# Antibody Fv variants against the thioesterase THEM4

The target is the acyl-coenzyme A thioesterase THEM4 from Paenibacillaceae. The site spans a loop near its N terminus, the charged helix that follows, and a neighbouring strand.

Target sequence: MDTANGRSRMEHLSEIARNTFWGYVGCELEFMDEKKVIVTLDVREHHLNLIGILHGGVHTTLLDSAMGIIAMAARPGEDVVTSSMNVHFTSPVRIGKVTVIAEILHTSGKTITTQGTLRSADDTLCALATASFRIIEKKA

Starting Fv: VH: QVQLQESGPGLVKPSETLSLTCTVSGFSVSFGSWHWVRQAPGKGLEWLGVINDEGGTAYNTPFTSRLTISVDTSKNQFSLKLSSVTAADTAVYYCARSHNSALTHWGQGTLVTVSS VL: EIVLTQSPDFQSVTPKEKVTITCRASQSVKDLLHWYQQKPDQSPKLLIKWANTLQSGIPSRFSGSGSGTDFTLTINSLEAEDAATYYCQQSKDDPYTFGQGTKLEIK

Co-folded model of the target and the binder:
Amino acid sequence: MDTANGRSRMEHLSEIARNTFWGYVGCELEFMDEKKVIVTLDVREHHLNLIGILHGGVHTTLLDSAMGIIAMAARPGEDVVTSSMNVHFTSPVRIGKVTVIAEILHTSGKTITTQGTLRSADDTLCALATASFRIIEKKA
Amino acid sequence: QVQLQESGPGLVKPSETLSLTCTVSGFSVSFGSWHWVRQAPGKGLEWLGVINDEGGTAYNTPFTSRLTISVDTSKNQFSLKLSSVTAADTAVYYCARSHNSALTHWGQGTLVTVSS
Amino acid sequence: EIVLTQSPDFQSVTPKEKVTITCRASQSVKDLLHWYQQKPDQSPKLLIKWANTLQSGIPSRFSGSGSGTDFTLTINSLEAEDAATYYCQQSKDDPYTFGQGTKLEIK
């Protein structure tokens, strides 16, 4: 990987992710440590569904991505894949910034269980999720 | 919110070491990339260097022998030391945080004058 | 080291006009090119990252385009508050480098 020597882990991840679905949606990685991950999106017209609120798939993308990053951070040197996710949509989301916070709830064997919340700029809970990730061997 | 604040002496004598500290609030210095940028009076911006969260550094070529950037995680600070200063090092010094390789958060800047 | 050359160095502009500032890199920086605005006695402010991504809170009259070696910052209808110095900056390679700056003044 051709990266500048002074780049952070977040910058490395963000650069790799730019040319994937993450970047196509417009996700931003704002914070990560061993306990939580924060992801944001500036919701714009193309993120909306037919009735003018944020598409359920976009909620799911943000939540899966944030929970996947915290799961991956817990197992350095290994990859994770989503094995299951449940999302509850609690309030509609419109144009503007949303914030997703993800954290690990439990680790056992090769399974990491996480949770995530999605909130609008006024701090309203708009979605809540849980997800399980399976640790897989990283290919060289 | 992430805020950055430079501190240090505003006057440094030639041949001495310029030492500045950037205090970070609203975010941990243990994550991310932390930069120093300066601007001589009436001149453009000059990138000095960066330290990442793994302790890796990169310095602009003219400064590699004189510049040290370091982190103090217990105080949530990062620092600049520039040795053997001359009048050419007179500038406003900014600390900054990068996000997605762009410099998203800047301190207010502190003027350092190198004079006898 | 990647050298960034901006054009023009200085421009005096009438309000409501369209302003274009260019930045040329000495070698490809892909889209890792960012634009900053600096008003007198203030810190630089990020306007656009990755060539064309407008930052939250920045007016829509600002836009960016380009990739590789040739980049453009456009102010579609200049306002008096846009009088400032503008810098491009690349993050493709260490050391990060800035363009020399473009100063805009209002007539």

Numbering runs sequentially along each chain, without an antibody scheme. All structures and binding effects here are computed rather than measured, so they may be mistaken. Each round modifies the best design so far, called the parent, and is compared with it.

## The N-terminal loop and CDR-H1

Round 1 changes VH Ser33 to Tyr in CDR-H1, and predicted binding is weaker. Serine hydrogen-bonds to target Glu11 and the backbone of Gly6 and Ser8. The variant cannot be placed reliably, perhaps because a ring is too large for this close polar fit.

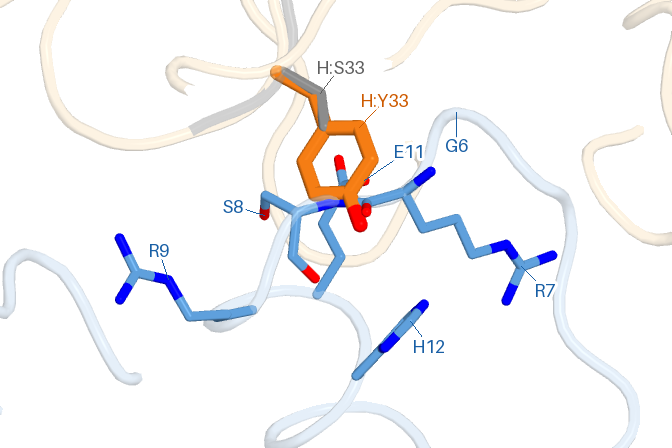
VH Ser33 to Tyr, overlaid on the parent's pose near target Gly6, Ser8 and Glu11, with the old side chain gray, the new one orange and target residues blue. The close-ups each come from a single predicted structure, whose polar contacts are dashed; only those that persist from model to model count as bonds in the text.

In round 2, VH Asn52 to Tyr in CDR-H2 is computed to be unfavorable. Asparagine lies against target Gly6 and hydrogen-bonds to the backbone of Asn5 and Arg7. Tyrosine gives no dependable pose and probably cannot mimic the compact amide. The starting design remains the parent.

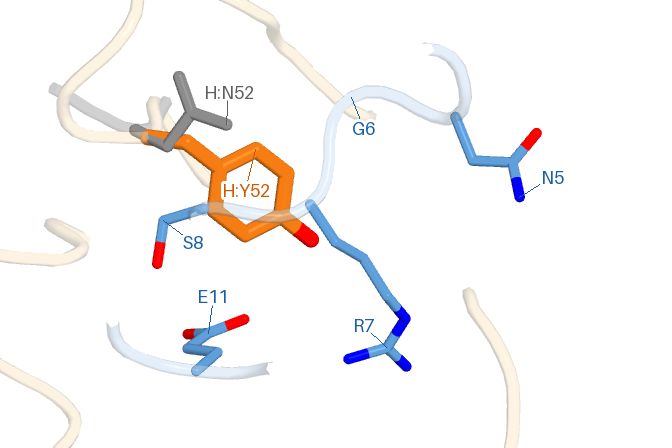
VH Asn52 to Tyr beside target Asn5, Gly6 and Arg7.

With VH Phe31 to Lys in round 3, the modelled interaction gets stronger. This CDR-H1 position moves from touching target Asp33 to resting against target Phe31, plausibly through lysine's flexible carbon chain. VH Ser33 and Asn52 lose their backbone bonds to target Gly6 and Arg7, respectively, but Lys31 is carried forward.

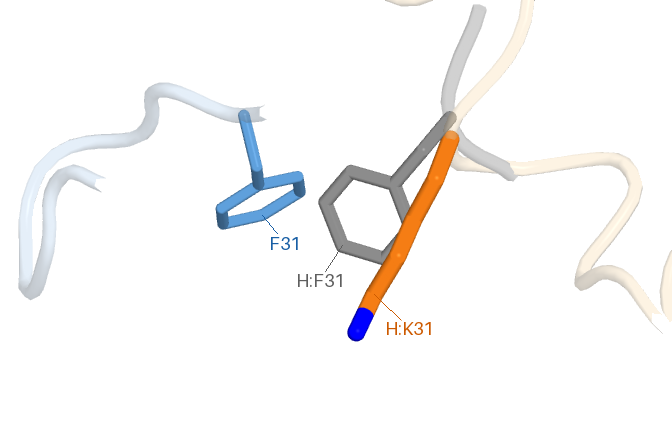
VH Phe31 to Lys at target Phe31, with the old binder overlaid on the new pose.

## The helix and the VL loops

Round 4 combines VH Ser101 to Leu, VL Leu32 to Tyr and VL Ser56 to Gln, and predicted binding is stronger. In CDR-H3, serine only grazes target Glu11, whereas leucine lies against both Arg7 and Glu11. In CDR-L1, tyrosine keeps the contact with target Glu15 and adds a hydrogen bond to it. VL position 56, in CDR-L2, has no lasting contact before or after.

VH Asn52 also regains its bond to the target Arg7 backbone. Fuller packing and the tyrosine hydroxyl may both help, but their effects are not separated. All three substitutions enter the parent.

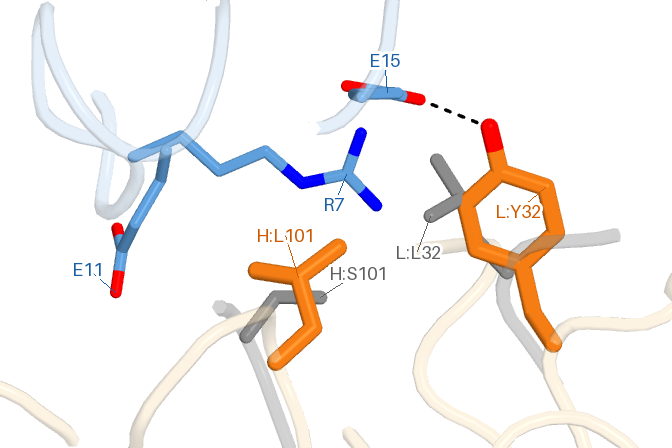
VL Leu32 to Tyr and VH Ser101 to Leu with target Arg7, Glu11 and Glu15.

VL Asp31 to Ile, in round 5, is computed to be strongly unfavorable. This CDR-L1 aspartate forms a salt bridge with target Arg18. The variant's pose is uncertain, but isoleucine cannot supply the negative charge, which is the likely cost.

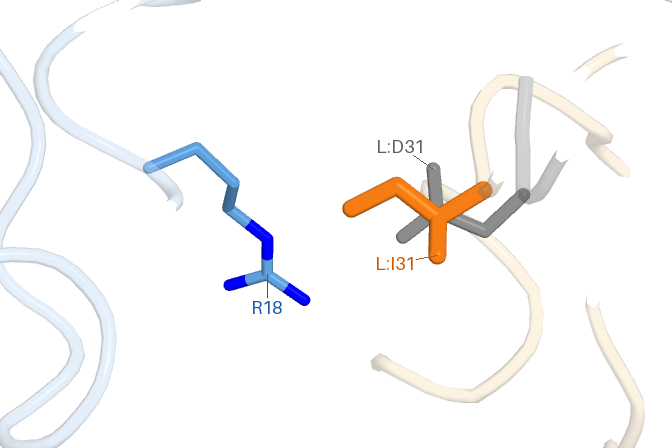
VL Asp31 to Ile opposite target Arg18.

Round 6 takes VL Asp94 to Lys in CDR-L3, and the modelled interaction gets much weaker. In this parent the aspartate only brushes target Gly6, and the variant has no trustworthy pose, so contacts do not explain the result. Reversing a charge near target Arg7 may contribute.

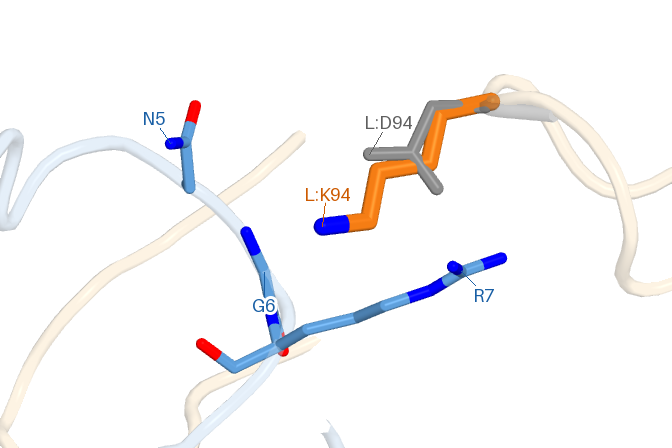
VL Asp94 to Lys, overlaid on the parent's pose by target Asn5, Gly6 and Arg7.

## CDR-H2 and its neighbours

Round 7 repeats VH Asn52 to Tyr on the round 4 parent, where predicted binding is much weaker. Here asparagine bonds to the backbone of target Asn5, Gly6 and Arg7 and sits against Gly6 and Ser8. Tyrosine again leaves the pose unresolved, consistent with a space that suits a small amide.

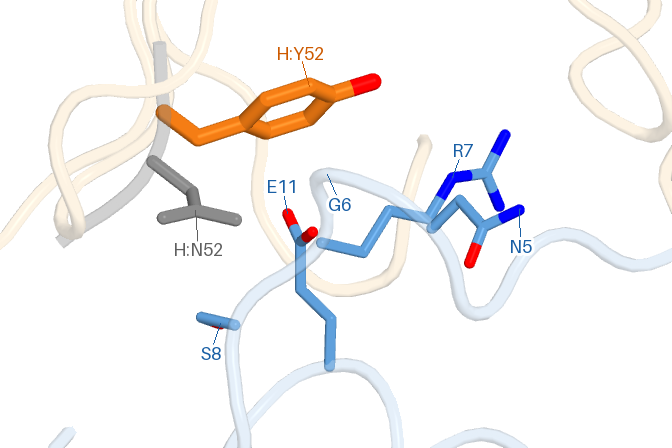
VH Asn52 to Tyr along target Asn5 through Ser8.

In round 8, VH Gly55 to Tyr makes the modelled interaction far weaker. Glycine has no persistent target contact. Tyrosine reaches target Arg7 and Ser8, but VH Asn52 loses its backbone bonds to target Asn5 and Arg7. The added ring seems to disturb more than it contributes.

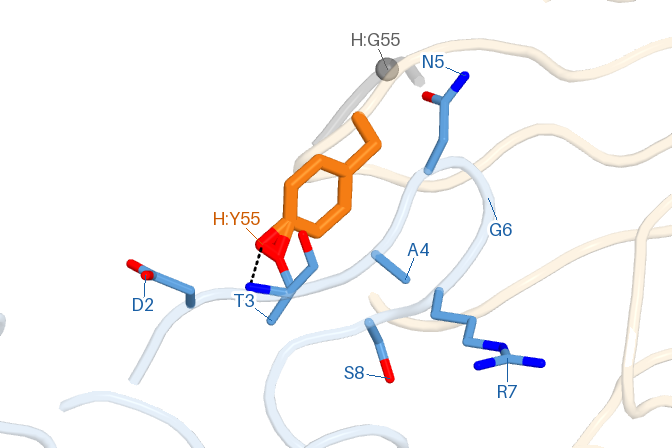
VH Gly55 to Tyr near target Asn5, Arg7 and Ser8, with the old binder overlaid on the new pose.

Round 9 joins VH Ser33 to Tyr, VH Gly55 to Tyr and VH Leu101 to Phe, a set computed to be highly unfavorable. It replaces the serine bonded to target Glu11 and the leucine against Arg7 and Glu11, and no reliable pose emerges. Each tyrosine is already unfavorable alone, so the phenylalanine's share is unknown.

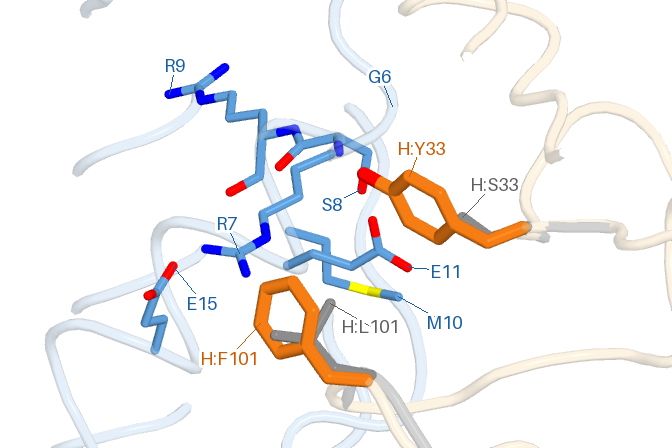
VH Leu101 to Phe and VH Ser33 to Tyr, overlaid on the parent's pose near target Arg7, Glu11 and Glu15.

When round 10 changes VH Lys31 to Leu, the modelled interaction gets stronger. Both residues touch target Phe31, whose ring probably suits a wholly nonpolar partner better.

The pose also shifts. VH Ser33 bonds to the backbone of target Gly6 and Ser8, and VH Asp53 meets Ser8. Meanwhile VH Asn52 gives up its bond to the target Gly6 backbone and its Ser8 contact, and VH His99 loses a bond to target Glu30. Some of the benefit may therefore be indirect. Leu31 joins the parent.

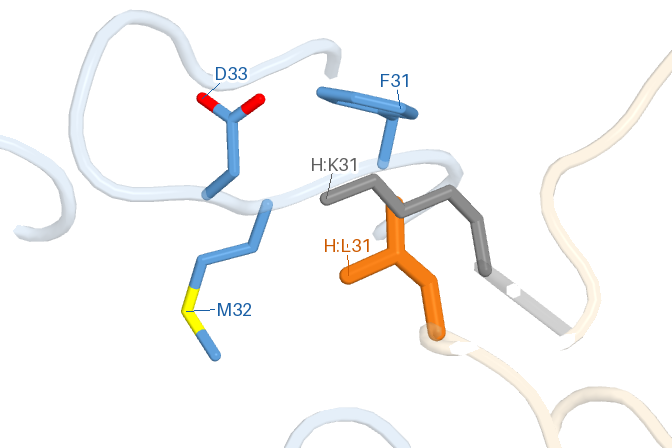
VH Lys31 to Leu beside target Phe31, Met32 and Asp33.

## CDR-L3, the helix and the strand

Round 11 changes VL Asp93 to Glu, and predicted binding is about the same. Neither acid keeps contact with the target, so the extra length appears to matter little. The parent retains aspartate.

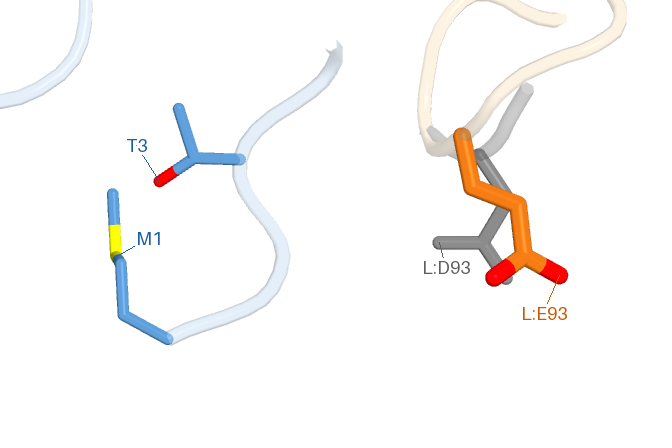
VL Asp93 to Glu with target Met1 and Thr3.

Together, VH Val50 to Ser, VL Asp31 to Glu and VL Tyr32 to Arg are computed to be unfavorable in round 12. Serine scarcely reaches target Gly6, where valine sits firmly. Glutamate preserves the salt bridge to target Arg18, and arginine trades tyrosine's hydrogen bond for a salt bridge with target Glu15. VH Ser33 loses its bond to the target Ser8 backbone. Losses along the loop may outweigh the new charge pair, though no single substitution can be blamed.

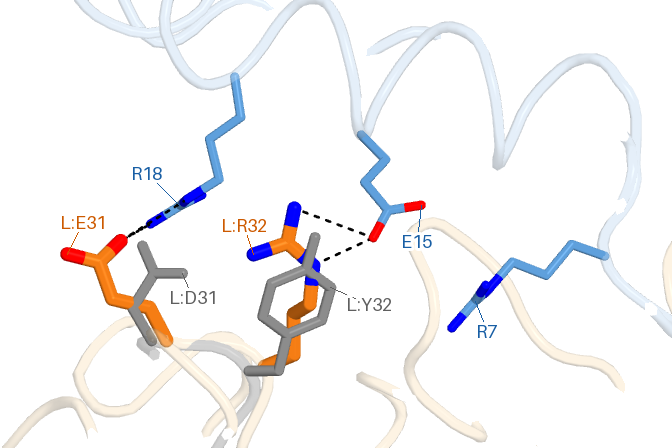
VL Tyr32 to Arg and VL Asp31 to Glu with target Arg7, Glu15 and Arg18.

Round 13 makes VH His99 to Phe in CDR-H3, and predicted binding is weaker. Histidine hydrogen-bonds to the backbone of target Leu29. Phenylalanine instead lies across target Glu28, Leu29 and Glu30, while its own backbone bonds to Glu11. A polar ring may fit this acidic stretch better than a broader nonpolar contact.

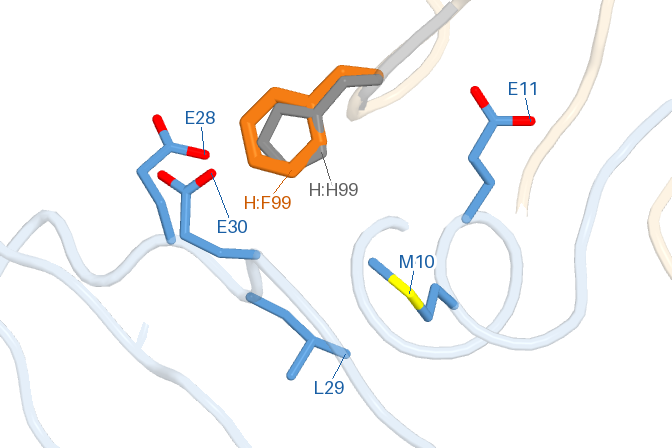
VH His99 to Phe beside target Glu11, Glu28, Leu29 and Glu30.

## Around target Ser8 and Phe31

In round 14, VH Leu31 to Phe, VH Asn52 to Tyr and VH Leu101 to Ser leave the modelled interaction much weaker. The parent residues engage target Phe31, the loop backbone, and Arg7, Glu11 and Glu15, respectively. The variant's placement is unreliable. Tyr52 could account for much of the loss, given its earlier results, but the two reversions may add to it.

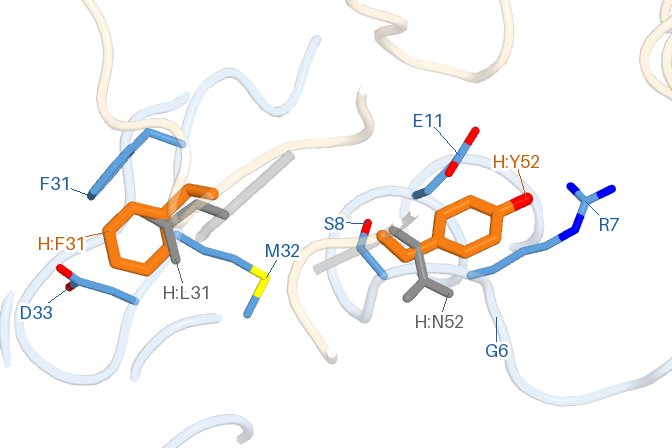
VH Asn52 to Tyr and VH Leu31 to Phe with target Gly6, Arg7 and Phe31.

VH Asp53 to Asn, in round 15, is computed to be strongly unfavorable. This CDR-H2 aspartate rests against target Ser8 and bonds to the Arg9 backbone, whereas asparagine bonds to Ser8. VH Ser33 loses its backbone bonds to target Gly6 and Ser8, VH Asn52 swaps its Arg7 backbone bond for one to Gly6, and VH Asn52 and Glu54 move against Ser8. The carboxylate may keep the loops aligned in a way that a similarly sized amide cannot.

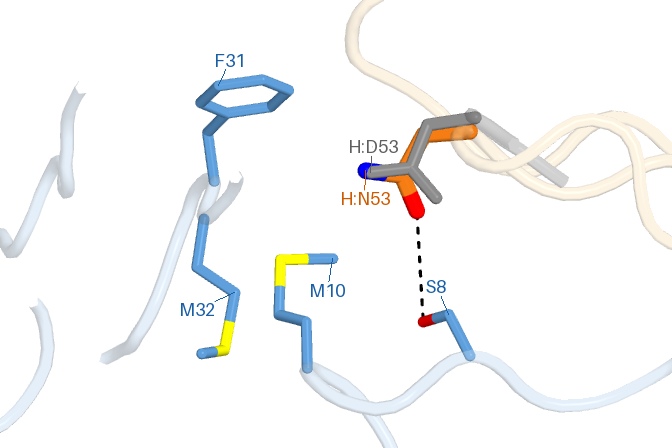
VH Asp53 to Asn near target Ser8 and Met10, with the old binder overlaid on the new pose.

Round 16 combines VH Leu31 to Thr, VH Asp53 to Thr and VH Ser98 to Gly, and predicted binding is weaker. Thr31 only skims target Met10, Glu30 and Phe31, Thr53 hardly meets Ser8, and Gly98 lacks serine's bond to Glu11. VH Ser33 again loses its loop backbone bonds, and VH Asn52 shifts its packing from target Arg7 to Ser8. VH Glu54 picks up contact with target Ser8 and a bond to the Arg9 backbone, possibly compensating in part. The individual costs remain unresolved.

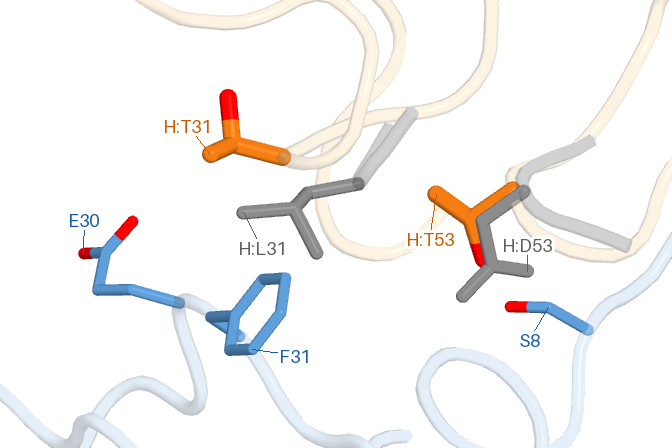
VH Leu31 to Thr and VH Asp53 to Thr near target Ser8, Glu30 and Phe31, with the old binder overlaid on the new pose.

With VH Leu31 to Ile in round 17, the modelled interaction is essentially unchanged. Isoleucine keeps contact with target Phe31 and adds Met10, while VH Leu101 loses touch with target Glu15. Either branched side chain appears to serve, and the parent keeps leucine.

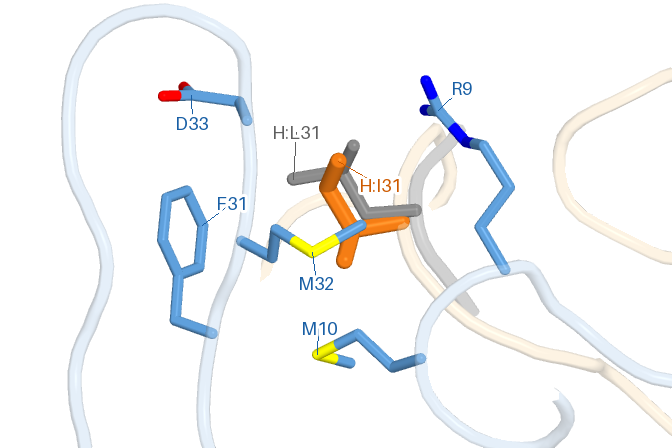
VH Leu31 to Ile beside target Met10 and Phe31.

## The whole interface

The best design is the one from round 10, with far stronger predicted binding than the start. It carries VH Leu31, VH Leu101, VL Tyr32 and VL Gln56. In its confidently modelled interface, VL Gln56 hydrogen-bonds to target Asp42 and touches Lys97, although that substitution is never tested alone.

Final Fv: VH: QVQLQESGPGLVKPSETLSLTCTVSGFSVSLGSWHWVRQAPGKGLEWLGVINDEGGTAYNTPFTSRLTISVDTSKNQFSLKLSSVTAADTAVYYCARSHNLALTHWGQGTLVTVSS VL: EIVLTQSPDFQSVTPKEKVTITCRASQSVKDYLHWYQQKPDQSPKLLIKWANTLQQGIPSRFSGSGSGTDFTLTINSLEAEDAATYYCQQSKDDPYTFGQGTKLEIK

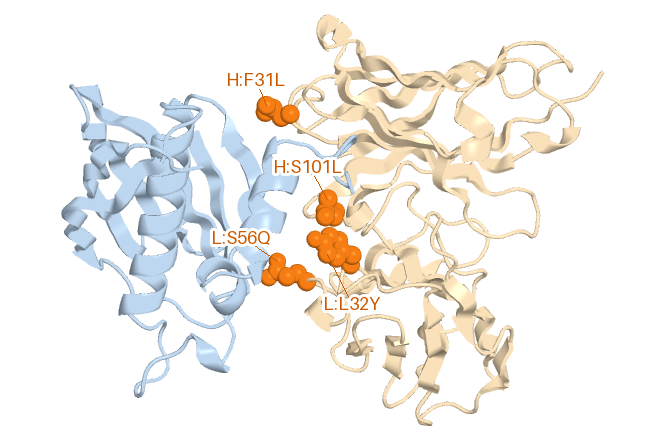
The final complex, with the target pale blue, the binder pale orange and side chains that differ from the start as orange spheres.

Along the target's N-terminal loop, the predictions favor compact polar residues that bond to its backbone: VH Ser33, Asn52 and Asp53, with glycine at VH 55. At the strand, they favor leucine or isoleucine at VH 31 against target Phe31, and VH His99 for the Leu29 backbone. At the helix, they favor an acid at VL 31 opposite target Arg18. VH Leu101 and VL Tyr32, which cover target Glu11 and Glu15, are supported as part of a combination.

The predictions argue against tyrosine at VH 33, 52 or 55, phenylalanine at VH 99, removing the charge at VH 53 or VL 31, and lysine at VL 94. Above all, they favor added packing that preserves most of the hydrogen bonding to the target's backbone.